The starting design is a 74-residue minibinder that lays two helices against phosphinothricin acetyltransferase from Pseudomonadota. Every structure and every effect on binding here is a model's prediction, and none has been measured.

Target: MNIRSSRLDDLERIQAIYAHHVLTGAASFEEVPPSLEELARRRDDVLARGMPYIVAEMGGRVIGYAYTGPYRLRTAYRYSVEDSIYLDPDCMGRGAGRALLSTVIDRCEEAGCRQMIAVIGDSANASSIGLHRSLGFEPAGLLKAVGFKFGRWVDSVLMQRPLGNGEASPPDGH

Starting design: MSEKEEEEELARWIDTIIPVLKHILKKASPEERERIMMNVDKVIEELGDYPEAREEFERRLEKVIEEAEKEESS

Here is the predicted structure of the unmutated complex.
Amino acid sequence: MNIRSSRLDDLERIQAIYAHHVLTGAASFEEVPPSLEELARRRDDVLARGMPYIVAEMGGRVIGYAYTGPYRLRTAYRYSVEDSIYLDPDCMGRGAGRALLSTVIDRCEEAGCRQMIAVIGDSANASSIGLHRSLGFEPAGLLKAVGFKFGRWVDSVLMQRPLGNGEASPPDGH
Amino acid sequence: MSEKEEEEELARWIDTIIPVLKHILKKASPEERERIMMNVDKVIEELGDYPEAREEFERRLEKVIEEAEKEESS
């Protein structure tokens, strides 16, 4: 299994993977799978911010992807990032989620980020919660009934871990 | 952006999404299928401004559903 930076030609597989999650579950609060062109625009935005957008590849086939973005846009948040990870459902249990998450953690530490936040829909998503906990995330909160999908209200679980020195020192260039 | 370019984007989108739905519905329990089809109604609503793409999507989706139902009854 190989973890690498994404390429533009990965987006067809990324689209298919994300569409599966949009159509079947609450891991995404989107209801309509985005177009390839919209996903390309989203990837460009991530890369333009200097944030990672990476894939897990097995046998030349993309089986998962991950990226980070700002947790929130106001300037005081600039050292806090939110991770997003999606796996091909037919390729789960192969360590791709752990490898992807570990890699975005490393890349964001190198970029000078100080906190990583996971926003996990929904509270029944034990697989994602367990993955994040295994890499040092701790529960940070539960936002009850903030999404509405499949005719029901959906919770968001917040988890958080420090990056680099965390809060122990000011960021470089304070 | 020409109307032709929008039609091509939607055609590519359909070519990706229909196989994904086929895979999902093949594996889904009856309860999961009901939930998935509620979400599909929103997808169809999004295509409301594009009647030719909506018609093509619905046509291909109907075949996917028929195939999934035949496999259940075997």

The binder's first helix runs along the target helix spanning Gln15 to Thr24 and reaches the stretch from Pro33 to Glu37. Its second helix meets target loop residues Glu31, Val32 and Phe150. All substitutions are in the binder, and each mutant is compared with the baseline, the best design so far.

Q: What is the call on I24H/R35W: keep, cut, or indifferent?

A: Cut; predicted binding worsens sharply. Binder Ile24 rests against target His20, Leu23 and Thr24, and binder Arg35 against target Phe150. With a more polar ring at 24 and a bulky one at 35, the model finds no reliable placement, so either could be responsible.

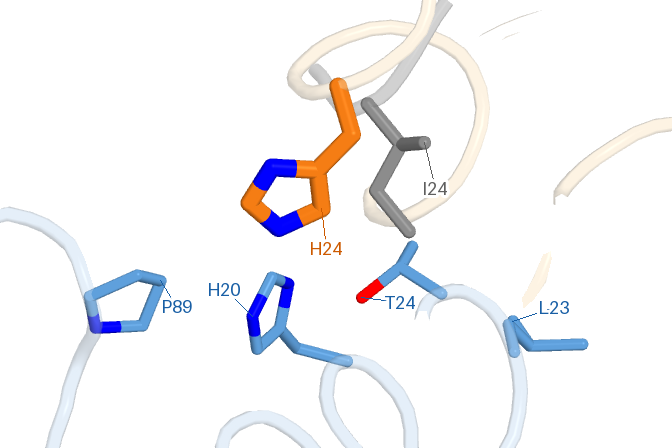
I24H is shown with the old side chain in gray, the new one in orange, and target His20, Leu23, Thr24 and Pro89 in blue. The close-ups each come from a single predicted structure, whose polar contacts are dashed; the text counts only contacts that most of the models share.

Q: Is binding gained or reduced with I24L/M38Q?

A: Greatly reduced, the model predicts. Leu24 keeps isoleucine's neighbors, while Gln38 only grazes target Phe150, which methionine lay against. Binder Asn39 picks up target Leu23. Losing a nonpolar contact may hurt, but this pair cannot separate the substitutions.

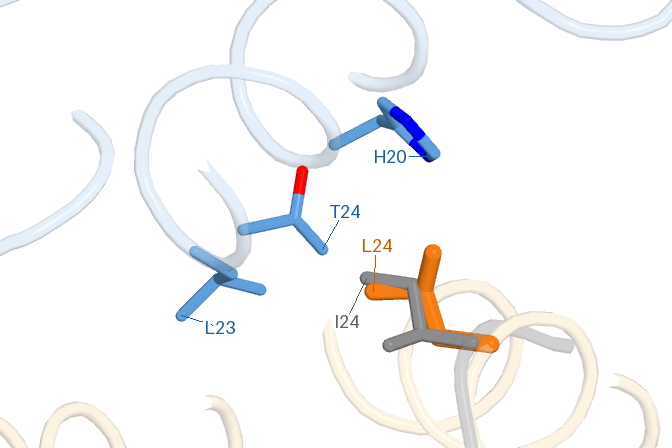
I24L is shown with target His20, Leu23 and Thr24.

Q: Is the W13Y mutant worse at binding than the baseline?

A: No, it is predicted to be about equivalent. Like tryptophan, tyrosine hydrogen-bonds to the backbone of target Pro33 and touches Ser35, and it also lies against Pro33 and Pro34. Binder Asn39 shifts its hydrogen bond from the backbone of target Glu31 to that of Val22. Either aromatic donor seems to suit this loop.

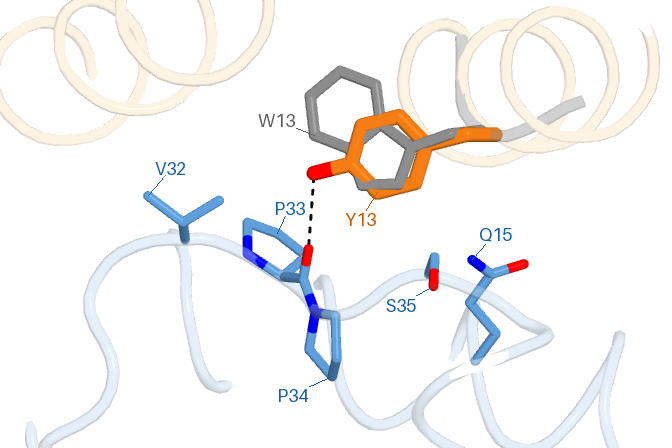
W13Y is shown with target Gln15 and Val32 through Ser35.

Q: Keep, cut, or indifferent on I24L alone?

A: Cut; computed binding falls steeply. Leucine still meets target His20, Leu23 and Thr24, so the contacts offer no explanation, though isoleucine's branch near the backbone may fit better. This substitution could account for the I24L/M38Q result by itself.

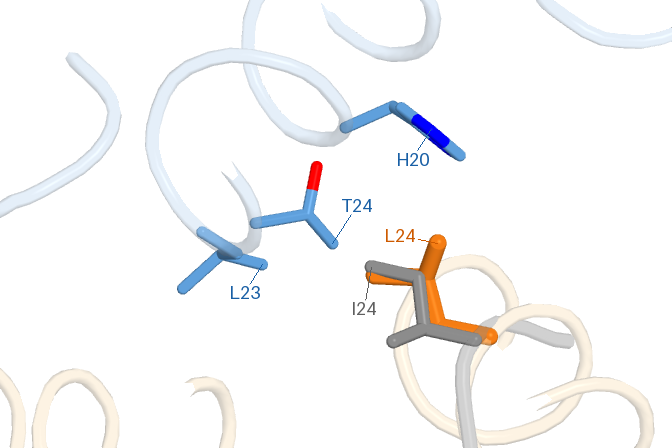
I24L is shown beside target His20, Leu23 and Thr24.

Q: Does I17M gain or reduce binding?

A: Neither; the prediction is essentially unchanged. Binder Ile17 touches target Pro33, and the longer methionine also reaches Gln15 and Ala19. Extra contacts need not bring an advantage.

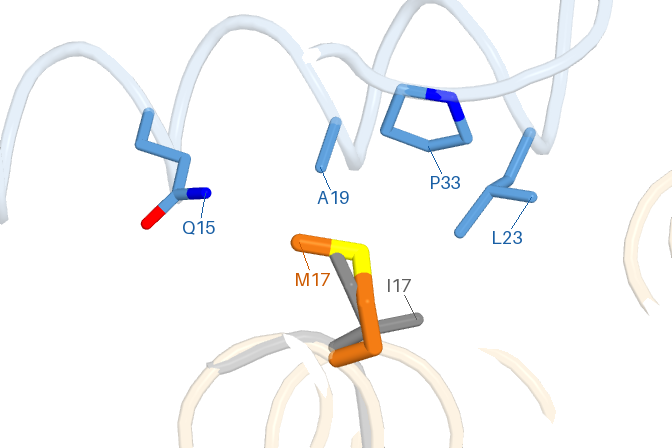
I17M is shown with target Gln15, Ala19, Leu23 and Pro33.

Q: Does S2T/W13L bind worse than the baseline?

A: Yes, it is predicted to be worse. Binder position 2, in a loop, has no lasting target contact either way. Leu13 touches target Pro33 but loses the backbone hydrogen bond and the Ser35 contact, making it the likelier cause. Binder Asn39 gains contacts with target Val22 and Leu23, evidently without compensating.

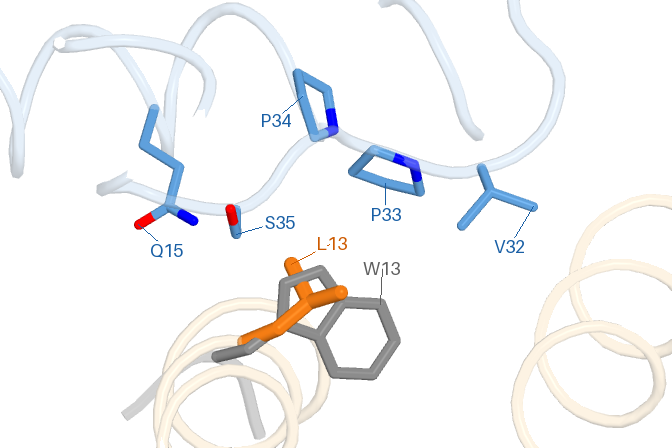
W13L is shown with target Gln15 and Val32 through Ser35.

Q: What is the call on I17S/I36L?

A: Cut; expected binding is far poorer, and no dependable bound arrangement emerges. Small, polar serine replaces the isoleucine against target Pro33, while binder Ile36 had only brushed target Leu23 and Thr24. Lost nonpolar packing at 17 is plausible, but neither change is isolated.

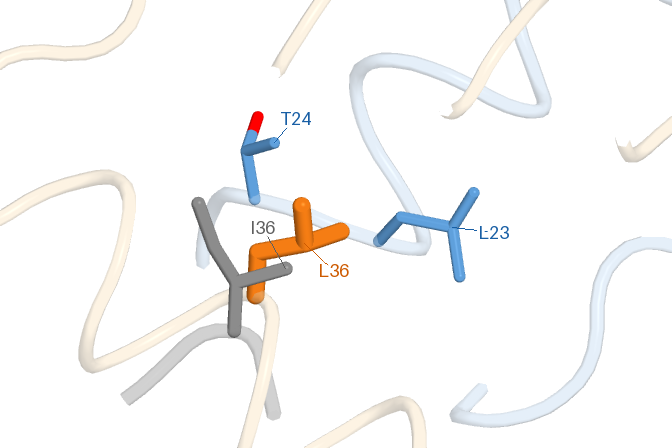
I36L is shown with target Leu23 and Thr24.

Q: Is binding gained or reduced with E9K?

A: Neither; modelled binding stays about level. Binder Glu9 sits near the like-charged target Glu37. Lysine removes that pairing and still touches Glu37, but forms no salt bridge. Charge here seems to matter little.

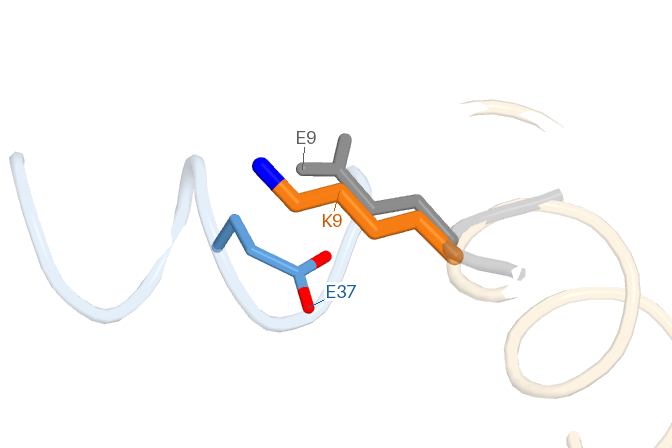
E9K is shown with target Glu37.

Q: Is the E46A mutant a worse binder than the baseline?

A: No, it is predicted to be better, and it becomes the baseline. Both side chains, on the second helix, touch target Val32. Alanine may help by removing a charge beside a nonpolar residue, or by favoring the helix; the contacts do not say which.

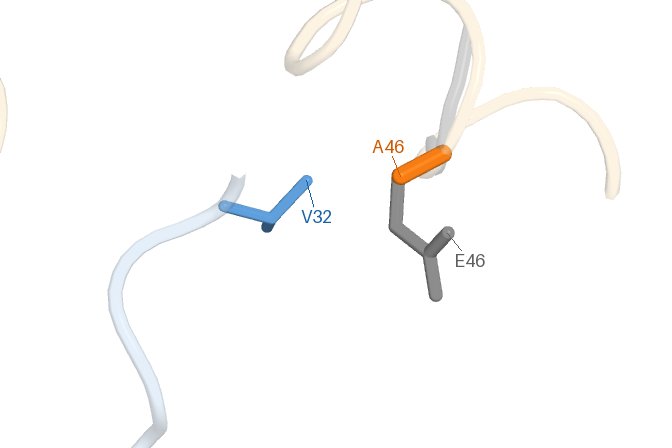
E46A is shown with target Val32.

Q: Keep, cut, or indifferent on E9P/T16I?

A: Cut; predicted binding drops a long way. In this baseline, binder Glu9 hydrogen-bonds to target Ser35 and touches Glu37. Proline loses both and may distort the first helix. Ile16 adds contacts with target Glu12 and Leu36 but cannot make threonine's hydrogen bond to Gln15. Either change could be costly.

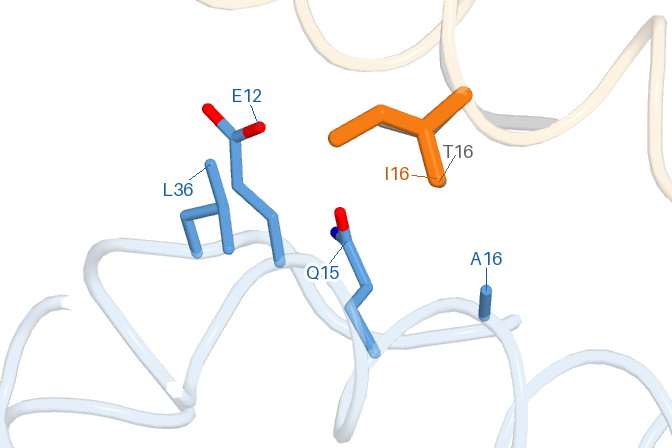
T16I is shown with target Glu12, Gln15, Ala16 and Leu36.

Q: Does N39S/V43F gain or reduce binding?

A: It gains in the prediction, and both substitutions join the baseline. Asn39 hydrogen-bonded to the backbone of target Glu31 and touched Phe150; Ser39 instead rests on target Leu23 and bonds to its backbone. Position 43 trades valine on target Val32 for phenylalanine on Pro33, a favorable surface for an aromatic ring. Binder Trp13 gains target Val32 and Pro34, while binder Glu9 lets go of target Ser35. The interface seems to resettle, and the credit belongs to the pair.

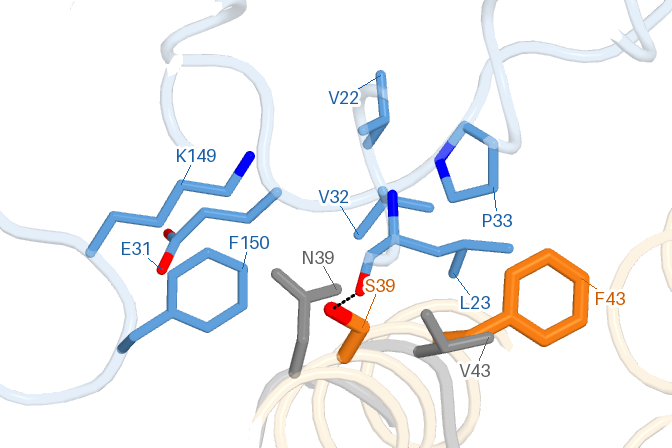
N39S/V43F is shown with target residues including Leu23, Glu31, Val32, Pro33 and Phe150.

Q: Does V40A/R54Q bind worse than the baseline?

A: No, computed binding is better, and both are carried forward. Position 40, on the second helix, and position 54, on the third, make no sustained target contact before or after. Contacts leave the gain unexplained; an effect on the binder's own fold is possible.

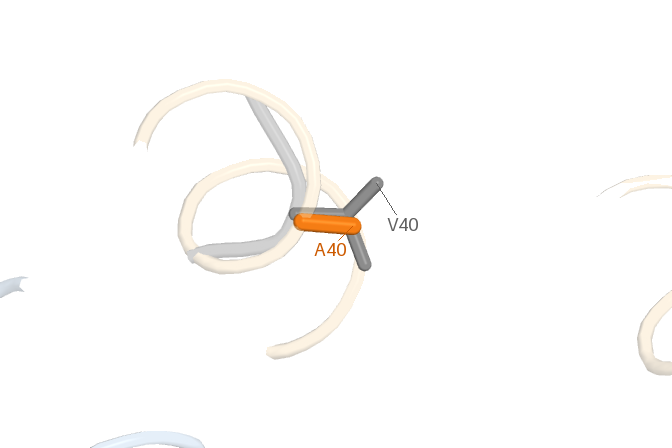
V40A is shown, with no target residue near enough to draw.

Q: What is the call on W13A/H23K?

A: Cut; binding is predicted to be much weaker. Ala13 gives up tryptophan's packing on target Val32, Pro34 and Ser35 and its hydrogen bond to the Pro33 backbone. Lys23 turns histidine's hydrogen bond with target Asp90 into a salt bridge. Binder Thr16 and Arg35 also lose their holds on target Leu36 and Thr24, respectively. The missing ring is the main suspect.

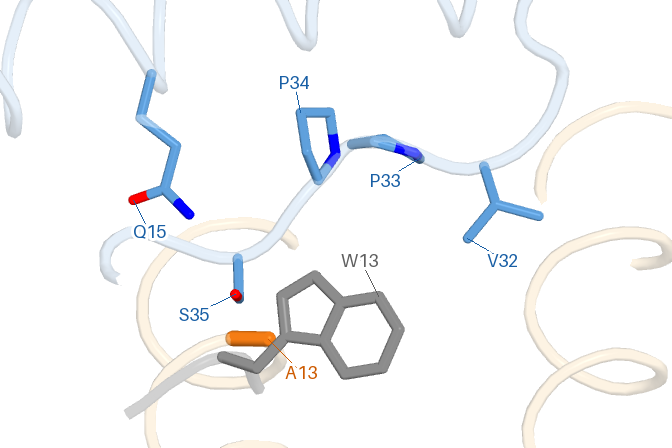
W13A is shown with target Gln15 and Val32 through Ser35.

Q: Is binding gained or reduced with V20A?

A: Sharply reduced, by prediction. Binder Val20 nestles against target Ala16, Ala19 and His20, whereas alanine only skims Leu23. Binder Phe43 also loses target Pro33. The target's small alanines probably leave a hollow that valine fills and alanine cannot.

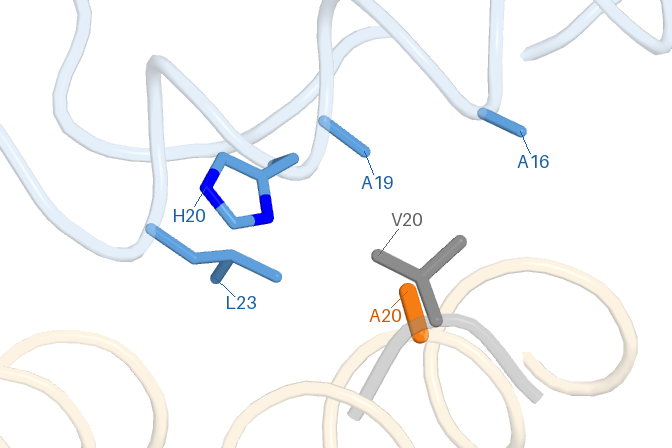
V20A is shown with target Ala16, Ala19, His20 and Leu23.

Q: Is T16F/M38F worse at binding than the baseline?

A: Yes, it is modelled as far worse. Phe16 drops the hydrogen bond to target Gln15 and lies across Gln15, Ala16 and Ala19, while binder Val20 loses its usual partners. Phe38 keeps target Phe150 and adds Gly151. The ring at 16 may crowd Val20 out, although it is not tested alone.

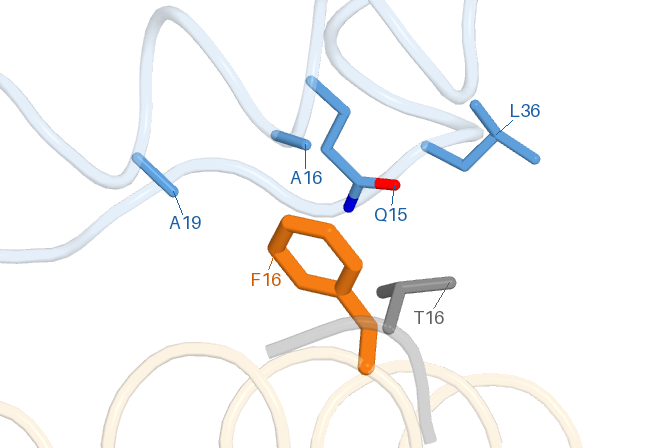
T16F is shown with target Gln15, Ala16, Ala19 and Leu36.

Q: Keep, cut, or indifferent on H23K alone?

A: Indifferent; predicted binding is flat, so histidine stays. A salt bridge to target Asp90 replaces the hydrogen bond and seems to serve equally well. This points to W13A as the cause of the W13A/H23K loss.

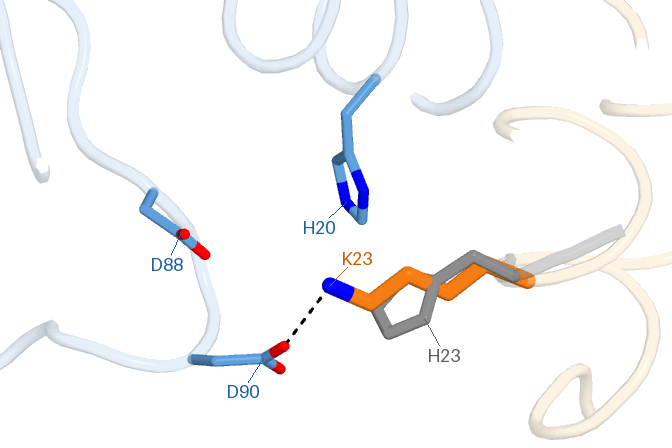
H23K is shown with target His20, Asp88 and Asp90.

Q: Does V20M/F43Y gain or reduce binding?

A: Expected binding is greatly reduced, and the model cannot place the binder with confidence. Methionine may overfill valine's seat on target Ala16, Ala19 and His20, and tyrosine adds a hydroxyl near nonpolar target Val32 and Pro33. Their effects cannot be separated.

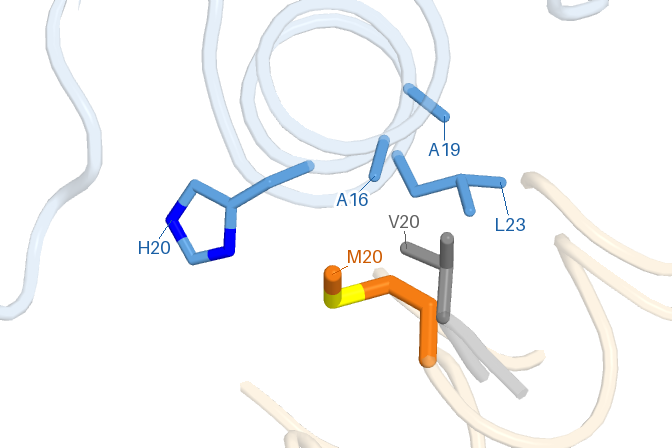
V20M is shown with target Ala16, Ala19, His20 and Leu23.

Q: Does F43V bind worse than the baseline?

A: Yes, far worse in the prediction. Phenylalanine covers target Val32 and Pro33, which the restored valine hardly reaches. Binder Trp13 loses target Pro34, and binder Thr16 loses target Leu36. With Ser39 present, the large ring appears to support packing beyond its own site.

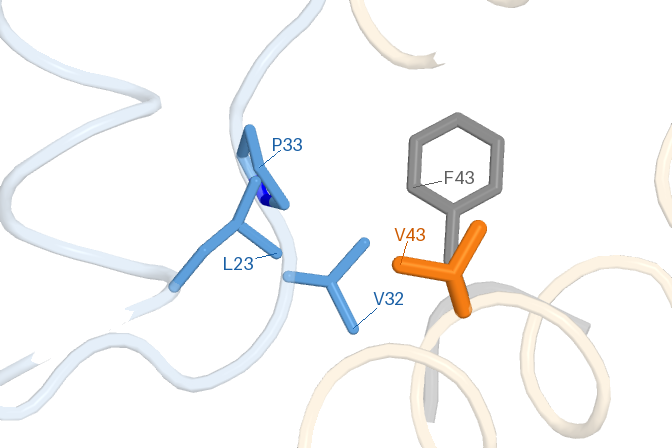
F43V is shown with target Leu23, Val32 and Pro33.

The best design carries N39S/V40A/V43F/E46A/R54Q. It is predicted to bind far better than the start, with a confidently modelled interface.

Final design: MSEKEEEEELARWIDTIIPVLKHILKKASPEERERIMMSADKFIEALGDYPEAQEEFERRLEKVIEEAEKEESS

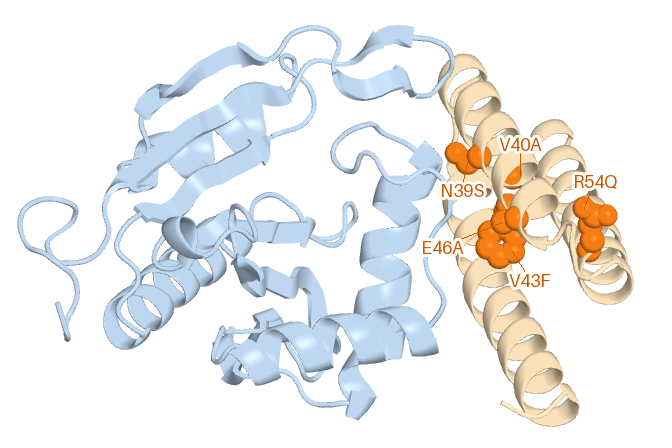
The whole final complex is shown with the target in pale blue, the binder in pale orange, and side chains that differ from the start as orange spheres.

Against the target's Ala16 to Thr24 helix, the predictions favor closely fitted, branched nonpolar side chains: binder Val20 and Ile24. Against its Val32 to Ser35 loop, they favor an aromatic hydrogen-bond donor at binder 13, phenylalanine at 43 and alanine at 46, with isoleucine or methionine at 17. Binder Thr16 and Ser39 supply compact hydrogen bonds to target Gln15 and the Leu23 backbone, though neither is tested alone. Charge appears flexible at binder 9 and 23.

The predictions argue against shrinking binder 13, 20 or 43, and against even the conservative change to leucine at 24. On the weaker evidence of paired substitutions, they also disfavor bulk at 16 or 20, serine at 17 and proline in the first helix.